# Substitutions in a minibinder against a HIT family protein

The target is a HIT family protein from Gammaproteobacteria.

Target sequence: MTACVFCAIAAKKIPASIVYEDEYCVAFLDLFPLRPAHVLVINKRHAQYVHELTSEERSHLFEIANKVSLAIRASSFKPAAVHFNINDGKAAHQTVPHVHLHILPRYQADSAAFVASLLAKPLMMLKGGLSRKTLDGQAEEIRKCLS

Starting binder sequence: MSLRTIRRLIRTNERLRNDDSDREERGTFTFIIKLLKRMERGEPVTEREAALARWAKMVIDEHFQ

Predicted complex (target, then binder):
């Protein structure tokens, strides 16, 4: 796929603020975060839908999502909760056709901030996202707490 | 979008703004409130502005009642 941005990240052709990487998966900060420390976990092998992954690939993807979520909880971010979600298909708002698991931290009394981020998201996408420096800083804070 | 719905969305965005201390987040709510108030008064809006109001309705309905 010549146009898949997540394949390009996995192949190191596009910069990303990487939190975790192994032979099968890479985890990196979302360029358009809804809340601080919003991480995406992807398989390196291209698949658009969850059912196109093997059982082993699905299991490993979630194991890494859990590992990274624990690092986020232990980090200076100290979220109160975490959403794990996959948008699987166009109607579910899958904007990049490559399986990606969102680790979306939530903070005490953060409903207004979360809704503001959602309302502003179309504008942020036109601007190109959060700065690389900011995202690299968040990635370092999470990496420090990986076990 | 009905006047009843527009008024509900205004109230919800005002409540969310009152609970938010971040300048940019408050600015986002203010922008949406101003757009909705123009619609409430029957002022013309562009198609992009109408689409943004519909997006705001969807976001609010998804996360609030």
């Amino acid at each position: 796929m010549t146009a898949c941005v997540f394949c390009a990240i996995a192949a190191k052709k596009i910069p990303a603020s990487i939190v975790y990487e192994d032979e099968y998966c890479v985890a990196f900060l979302d360029l358009f975060p809804l809340r601080p420390a919003h991480v995406l976990v992807i398989n390196k092998r291209h698949a658009q839908y969850v059912h196109e992954l093997t059982s082993e690939e699905r299991s490993h993807l979630f194991e890494i999502a859990n590992k990274v979520s624990l690092a986020i909880r232990a980090s200076s971010f100290k979220p109160a909760a975490v959403h794990f979600n996959i948008n699987d298909g166009k109607a579910a708002h899958q904007t990049v056709p490559h399986v990606h698991l969102h680790i979306l931290p939530r903070y005490q009394a953060d409903s207004a901030a979360f809704v503001a981020s959602l309302l502003a998201k179309p504008l942020m996408m036109l601007k190109g996202g959060l700065s690389r420096k900011t995202l690299d800083g968040q990635a370092e804070e999470i990496r420090k707490c990986l076990s | 979008m009905s006047l009843r719905t527009i008024r509900r969305l205004i109230r919800t965005n005002e409540r969310l703004r009152n609970d938010d201390s971040d300048r940019e987040e408050r600015g986002t709510f203010t922008f949406i409130i101003k757009l909705l108030k123009r619609m409430e008064r029957g002022e013309p809006v562009t198609e992009r502005e109408a689409a943004l109001a519909r997006w705001a309705k969807m976001v609010i309905d998804e996360h609030f009642q």

All structures and binding outcomes here are computed predictions, not measurements.

## 1. D20→T

Carrying D20→T, the binder is predicted to attach to the target more firmly. The starting sequence cannot be placed reliably on the target, so there are no earlier contacts to compare. In the new design, T20 sits in the loop between binder helices 1 and 2 and rests against target A112. Threonine removes a negative charge and supplies a methyl group, which plausibly suits this small nonpolar neighbor. This design becomes the parent sequence.

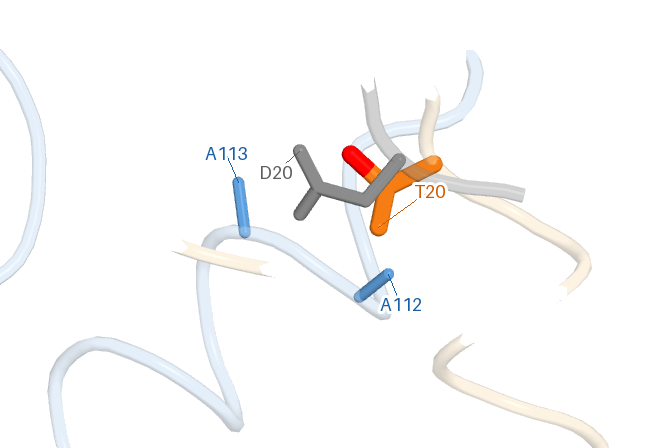
D20→T beside target A112 and A113, with the old side chain in gray, the new one in orange and target residues in blue. Only one of the repeated predictions is pictured each time, with dashes for its possible hydrogen bonds; the discussion ignores those that don't recur across predictions.

## 2. L16→I

The model estimates that L16→I diminishes binding. In the parent sequence, L16 in binder helix 1 lies against target V115, whereas I16 meets target A112. Binder T20 and F29 both lose their contact with that alanine, while binder H63 picks up target V115. Isoleucine branches close to the backbone, and that shape may displace its neighbors. L16 stays.

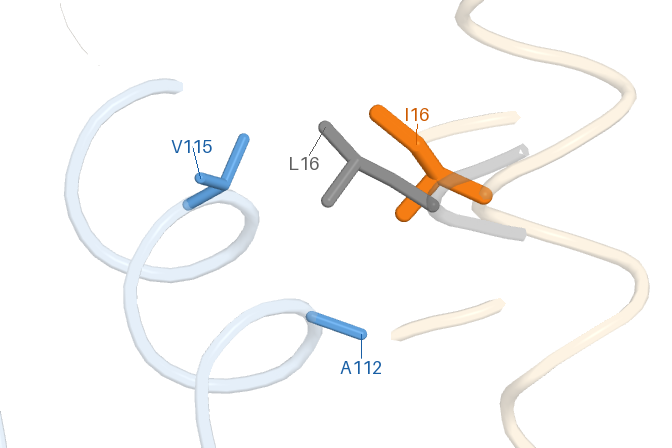
L16→I with target A112 and V115.

## 3. F64→V

The F64→V design is expected to bind the target more tightly than the parent sequence. F64, in the binder's C-terminal loop, presses against target V115, and the smaller valine only grazes it. Reduced contact does not by itself explain a gain, though the bulky ring may have been awkward to accommodate. The parent sequence now carries D20→T + F64→V.

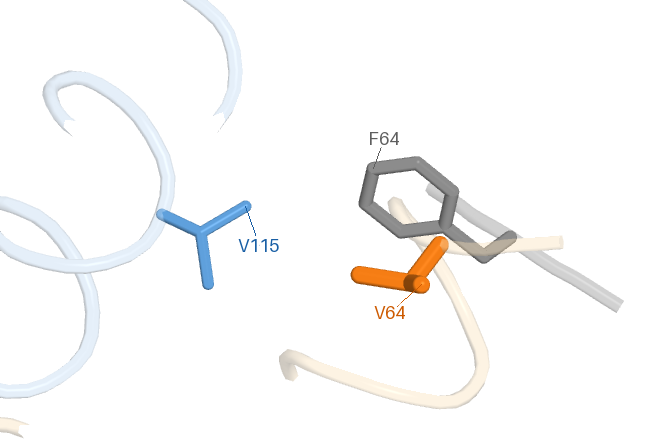
F64→V next to target V115.

## 4. D19→N

The predicted effect of D19→N on binding, judged against the parent sequence, is neutral. At the end of binder helix 1, aspartate and asparagine each just brush target A112. They are similar in size and differ chiefly in charge, so the negative charge seems to matter little at this peripheral position. D19 is retained.

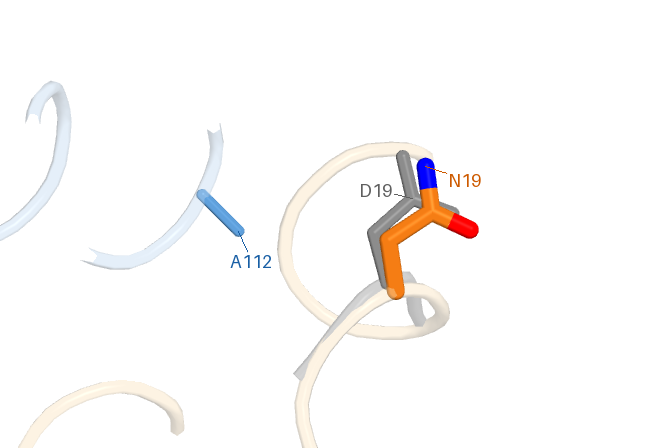
D19→N near target A112.

## 5. I32→R

The I32→R design's affinity for the target is estimated to be far lower than that of the parent sequence. I32, in binder helix 2, makes only glancing contact with target L119, yet with arginine there the model finds no dependable binding arrangement. A likely cause is that a long, charged side chain cannot be accommodated against this nonpolar stretch of target helix. The substitution is dropped.

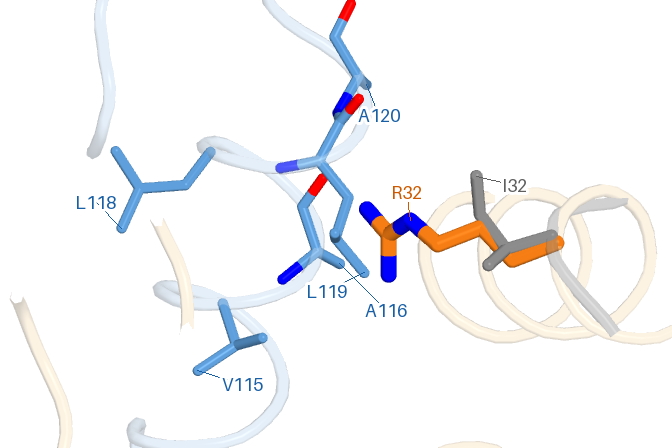
I32→R, with the variant superimposed on the earlier design's pose, alongside target V115, A116, L118, L119 and A120.

## 6. F29→M

The computed effect of F29→M on binding is unfavorable. From binder helix 2, F29 spans target A112, A116 and L119, which lie on successive turns of one helical face. Methionine holds on to A116 alone. It is still hydrophobic, but its slender chain apparently cannot cover the surface that a broad ring does. F29 stays.

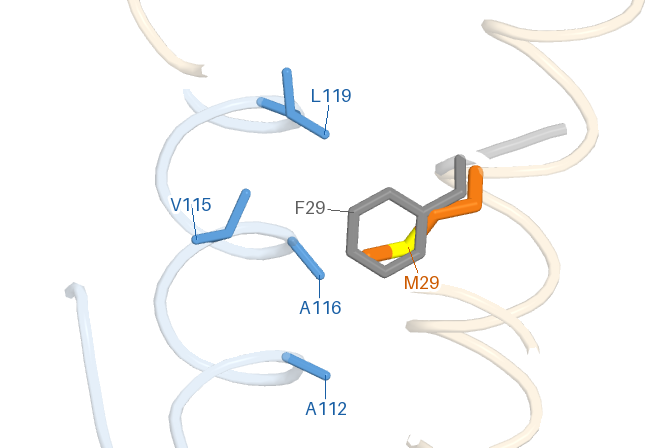
F29→M facing target A112, V115, A116 and L119.

## 7. F29→L

With F29→L, the binder is predicted to attach much less firmly. Like methionine, leucine keeps target A116 and gives up target A112 and L119. Binder L16 gains contact with target A112, but this does not make up the loss. Both replacements suggest that position 29 needs the reach and flat face of the ring, although the contacts do not explain why leucine costs more. The parent sequence is unchanged.

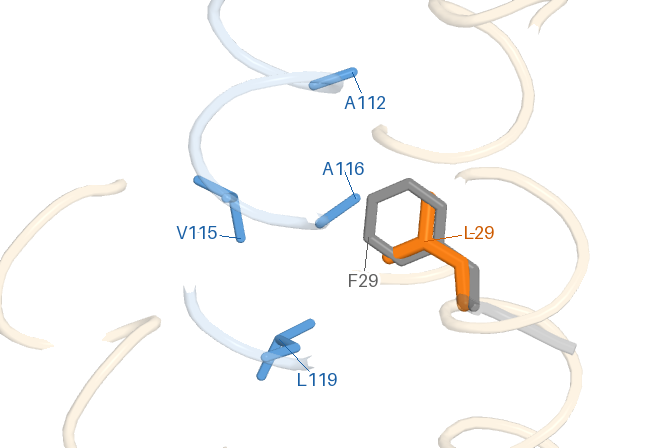
F29→L with target A112, V115, A116 and L119.

## 8. T28→W

The model estimates that T28→W sharply diminishes binding. T28, in binder helix 2, nestles against target A116 and L119. Tryptophan instead contacts target A120 and L123, a turn farther along the helix. The large indole probably cannot fit the space that threonine occupies, and its new contacts do not appear to compensate. T28 is kept.

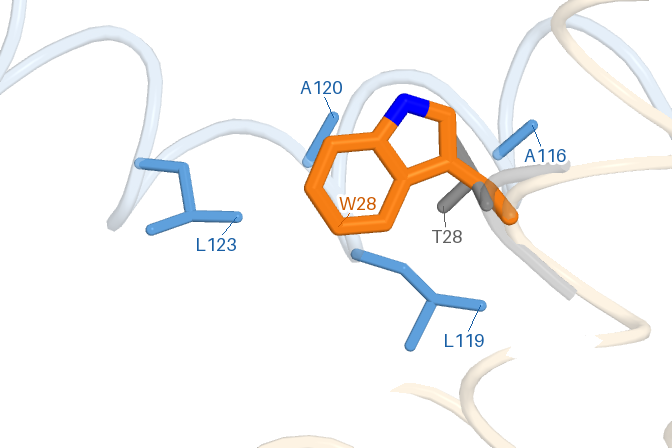
T28→W alongside target A116, L119, A120 and L123.

## 9. A56→V

The A56→V design is expected to bind less tightly than the parent sequence. A56, in binder helix 3, only skims target L119, while valine makes fuller contact with it. The added bulk may crowd that leucine, and valine is also less suited to a helix than alanine. More contact brings no benefit here, so A56 remains.

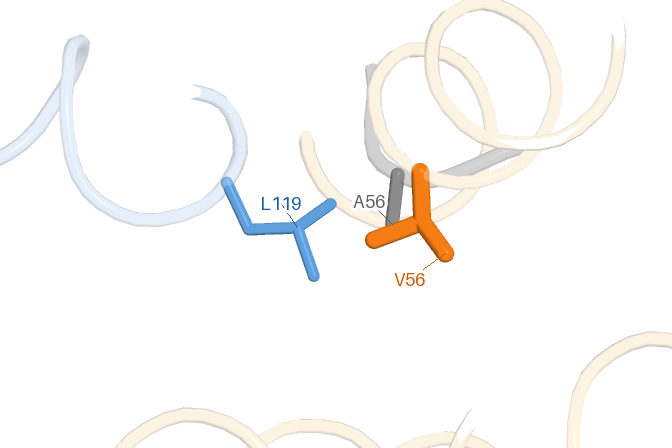
A56→V beside target L119.

## 10. V59→A

Judged against the parent sequence, the modelled effect of V59→A is a large reduction in binding. V59, in binder helix 3, sits against target L118 and L119, but alanine reaches only L118. Binder W55 picks up target L119 without rescuing the design. Removing valine's methyl groups probably leaves a gap in the middle of the hydrophobic interface. V59 stays.

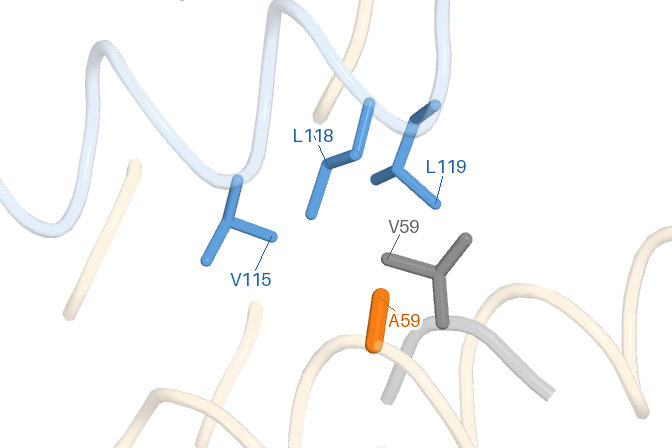
V59→A with target V115, L118 and L119.

## 11. W55→V

Affinity for the target with W55→V is estimated to be far below that of the parent sequence. W55, in binder helix 3, forms a hydrogen bond to the backbone of target L118 and lies against both L118 and target P122. With valine, no reliable complex emerges. Valine has neither the indole NH nor the broad ring surface, and either loss could contribute. W55 is retained.

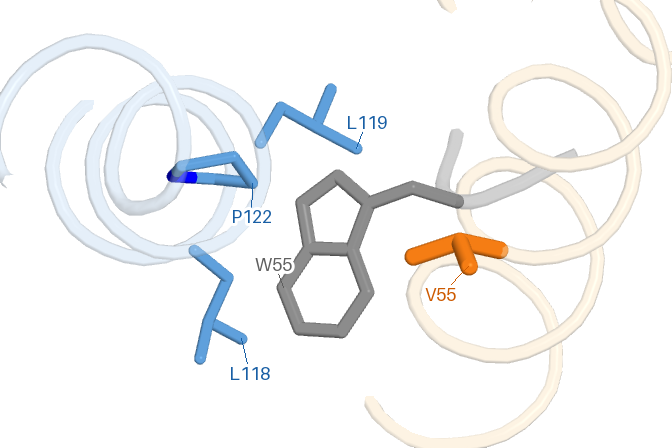
W55→V near target L118, L119 and P122.

## 12. L16→M

L16→M registers essentially no effect on predicted binding. Methionine preserves the contact that leucine makes from binder helix 1 to target V115 and extends to target S111 and A112. The added contacts bring no clear gain, perhaps because ordering a flexible chain has a cost of its own. The position seems to tolerate an unbranched chain better than isoleucine's shape. The parent sequence keeps L16.

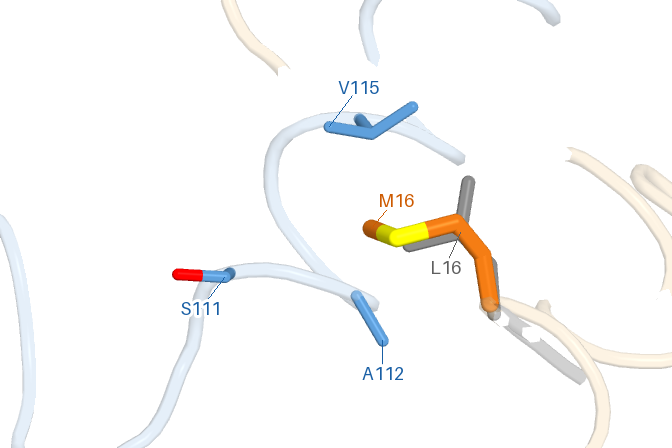
L16→M with target S111, A112 and V115.

## 13. H63→F

Carrying H63→F, the binder is predicted to attach with about equal firmness. H63, at the end of binder helix 3, contacts target F114 and L118, while phenylalanine keeps only L118. Either flat ring seems adequate against that leucine, and greater hydrophobicity offers no evident advantage. H63 stays.

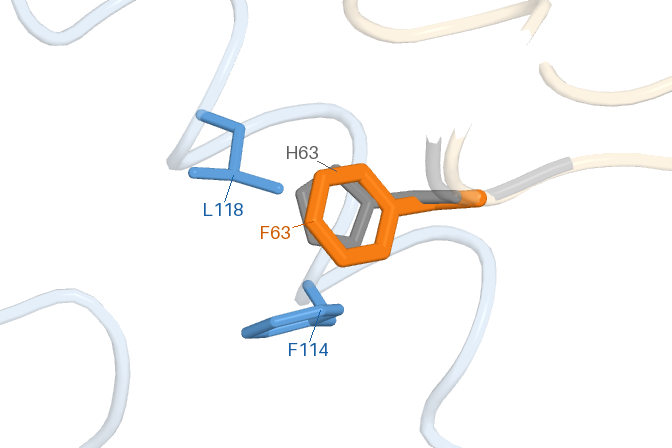
H63→F beside target F114 and L118.

## 14. E25→R

The model estimates that E25→R greatly diminishes binding. In binder helix 2, glutamate and arginine both lie against target A113 and A116. Arginine, however, brings its positive charge close to target R35, and binder T20 loses contact with target A112. Repulsion between the arginines is a plausible cause and may also disturb the nearby binder loop. The substitution is not carried forward.

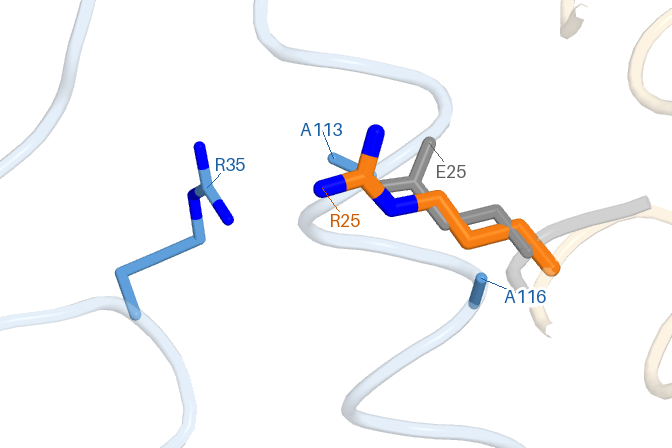
E25→R with target R35, A113 and A116.

## 15. E25→F

The E25→F design is expected to bind about as well as the parent sequence. Phenylalanine meets target A113 and A116, just as glutamate does. Since a large neutral side chain is tolerated, the negative charge appears dispensable, and arginine's penalty more likely comes from its charge than its size. The parent sequence is unchanged.

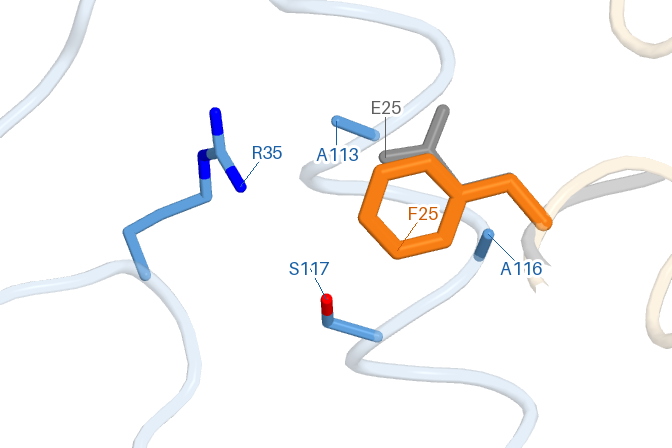
E25→F with target R35, A113, A116 and S117.

## 16. W55→M

The predicted effect of W55→M on binding, relative to the parent sequence, is a steep reduction. Methionine settles against target L119, giving up tryptophan's contacts with target L118 and P122 along with the backbone hydrogen bond. Binder H63 also loses target L118. As with valine, a hydrophobic side chain without the ring and its hydrogen-bond donor seems insufficient. W55 stays.

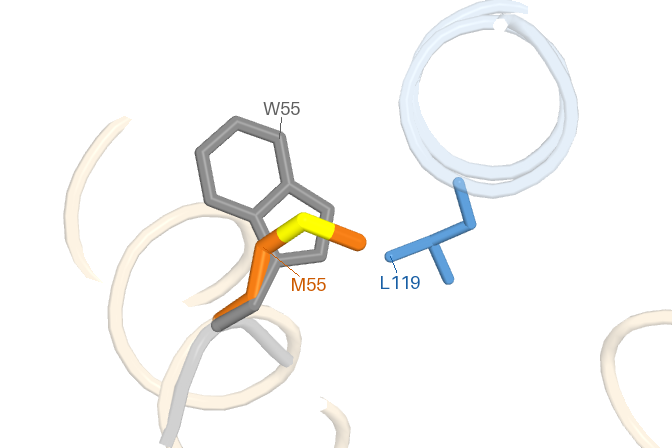
W55→M near target L119, with the old binder superimposed on the new pose.

## 17. A56→R

The A56→R design's affinity is estimated to be far lower than that of the parent sequence. Alanine lightly touches target L119, and with arginine in its place the binder can no longer be positioned with confidence. Together with the valine result, this suggests a tight space where bulk is costly and a bulky, charged group more so. A56 is kept.

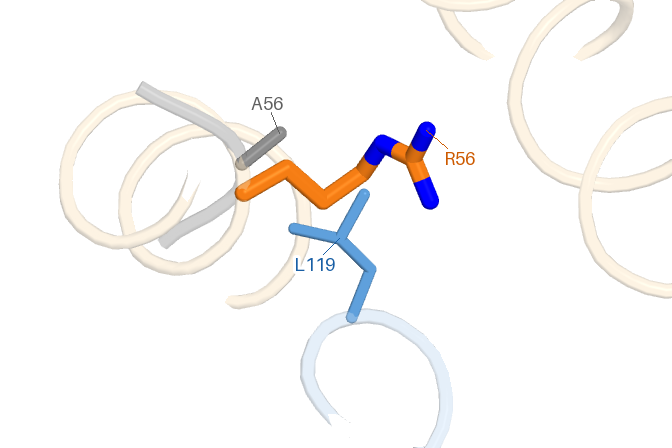
A56→R next to target L119.

## 18. E25→A

The computed effect of E25→A on binding is favorable. Alanine keeps target A113 and lets go of target A116. Elsewhere, binder F31 gains target L123 and binder R48 gains target L126. Binder L16 shifts from target V115 to A112, and binder H63 loses target F114.

A small side chain at position 25 may let the binder settle so that it engages more of the target's helical surface. Losing the charge is unlikely to be the whole explanation, because phenylalanine also removes it and brings no gain. The substitution is carried forward.

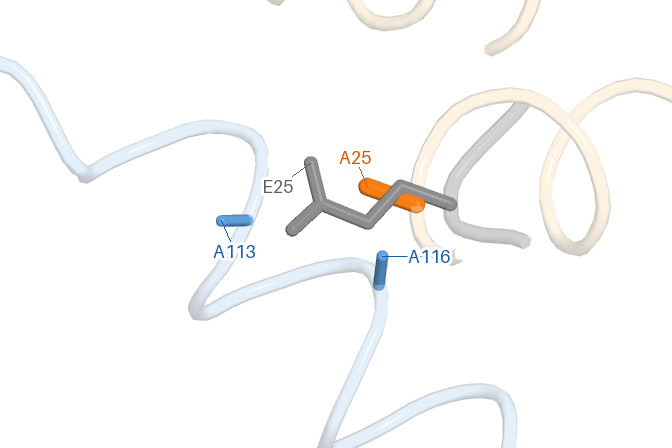
E25→A beside target A113 and A116.

## The resulting design

The best design in the series carries D20→T + E25→A + F64→V. It is predicted to bind far better than the starting sequence, and its interface is modelled with confidence.

Final binder sequence: MSLRTIRRLIRTNERLRNDTSDREARGTFTFIIKLLKRMERGEPVTEREAALARWAKMVIDEHVQ

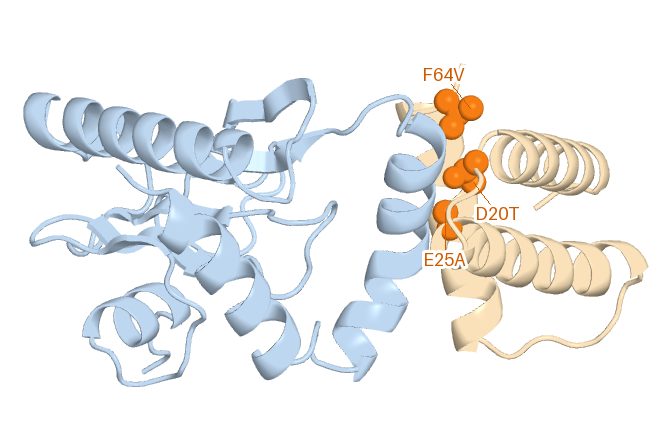
The whole final complex, with the target in pale blue, the binder in pale orange and the side chains from D20→T + E25→A + F64→V as orange spheres.

## What the predictions favor against this target

The predictions favor a closely fitted, mostly nonpolar surface along the target's helical stretch from A112 to L126. Binder positions 28, 29, 55 and 59 appear to carry the interface. Position 29 does best with an aromatic ring spanning target A112, A116 and L119, next to a compact residue such as threonine at 28. Position 55 favors tryptophan, which hydrogen-bonds to the backbone of target L118 and, in the final design, covers target L119 and P122. Position 59 needs enough bulk, as in valine, to meet target L118 and L119 together.

Around this core, modest side chains are preferred: threonine at binder position 20 against target A112, alanine at 25 against target A113, valine at 64 against target V115, and alanine at 56. The binder has some latitude for methionine at 16, asparagine at 19 and phenylalanine at 63.

The predictions disfavor arginine at binder positions 32 and 56, near target L119, and at 25, near target R35. They also argue against aliphatic replacements for binder F29 or W55, trimming V59, enlarging T28 or A56, and placing isoleucine at 16.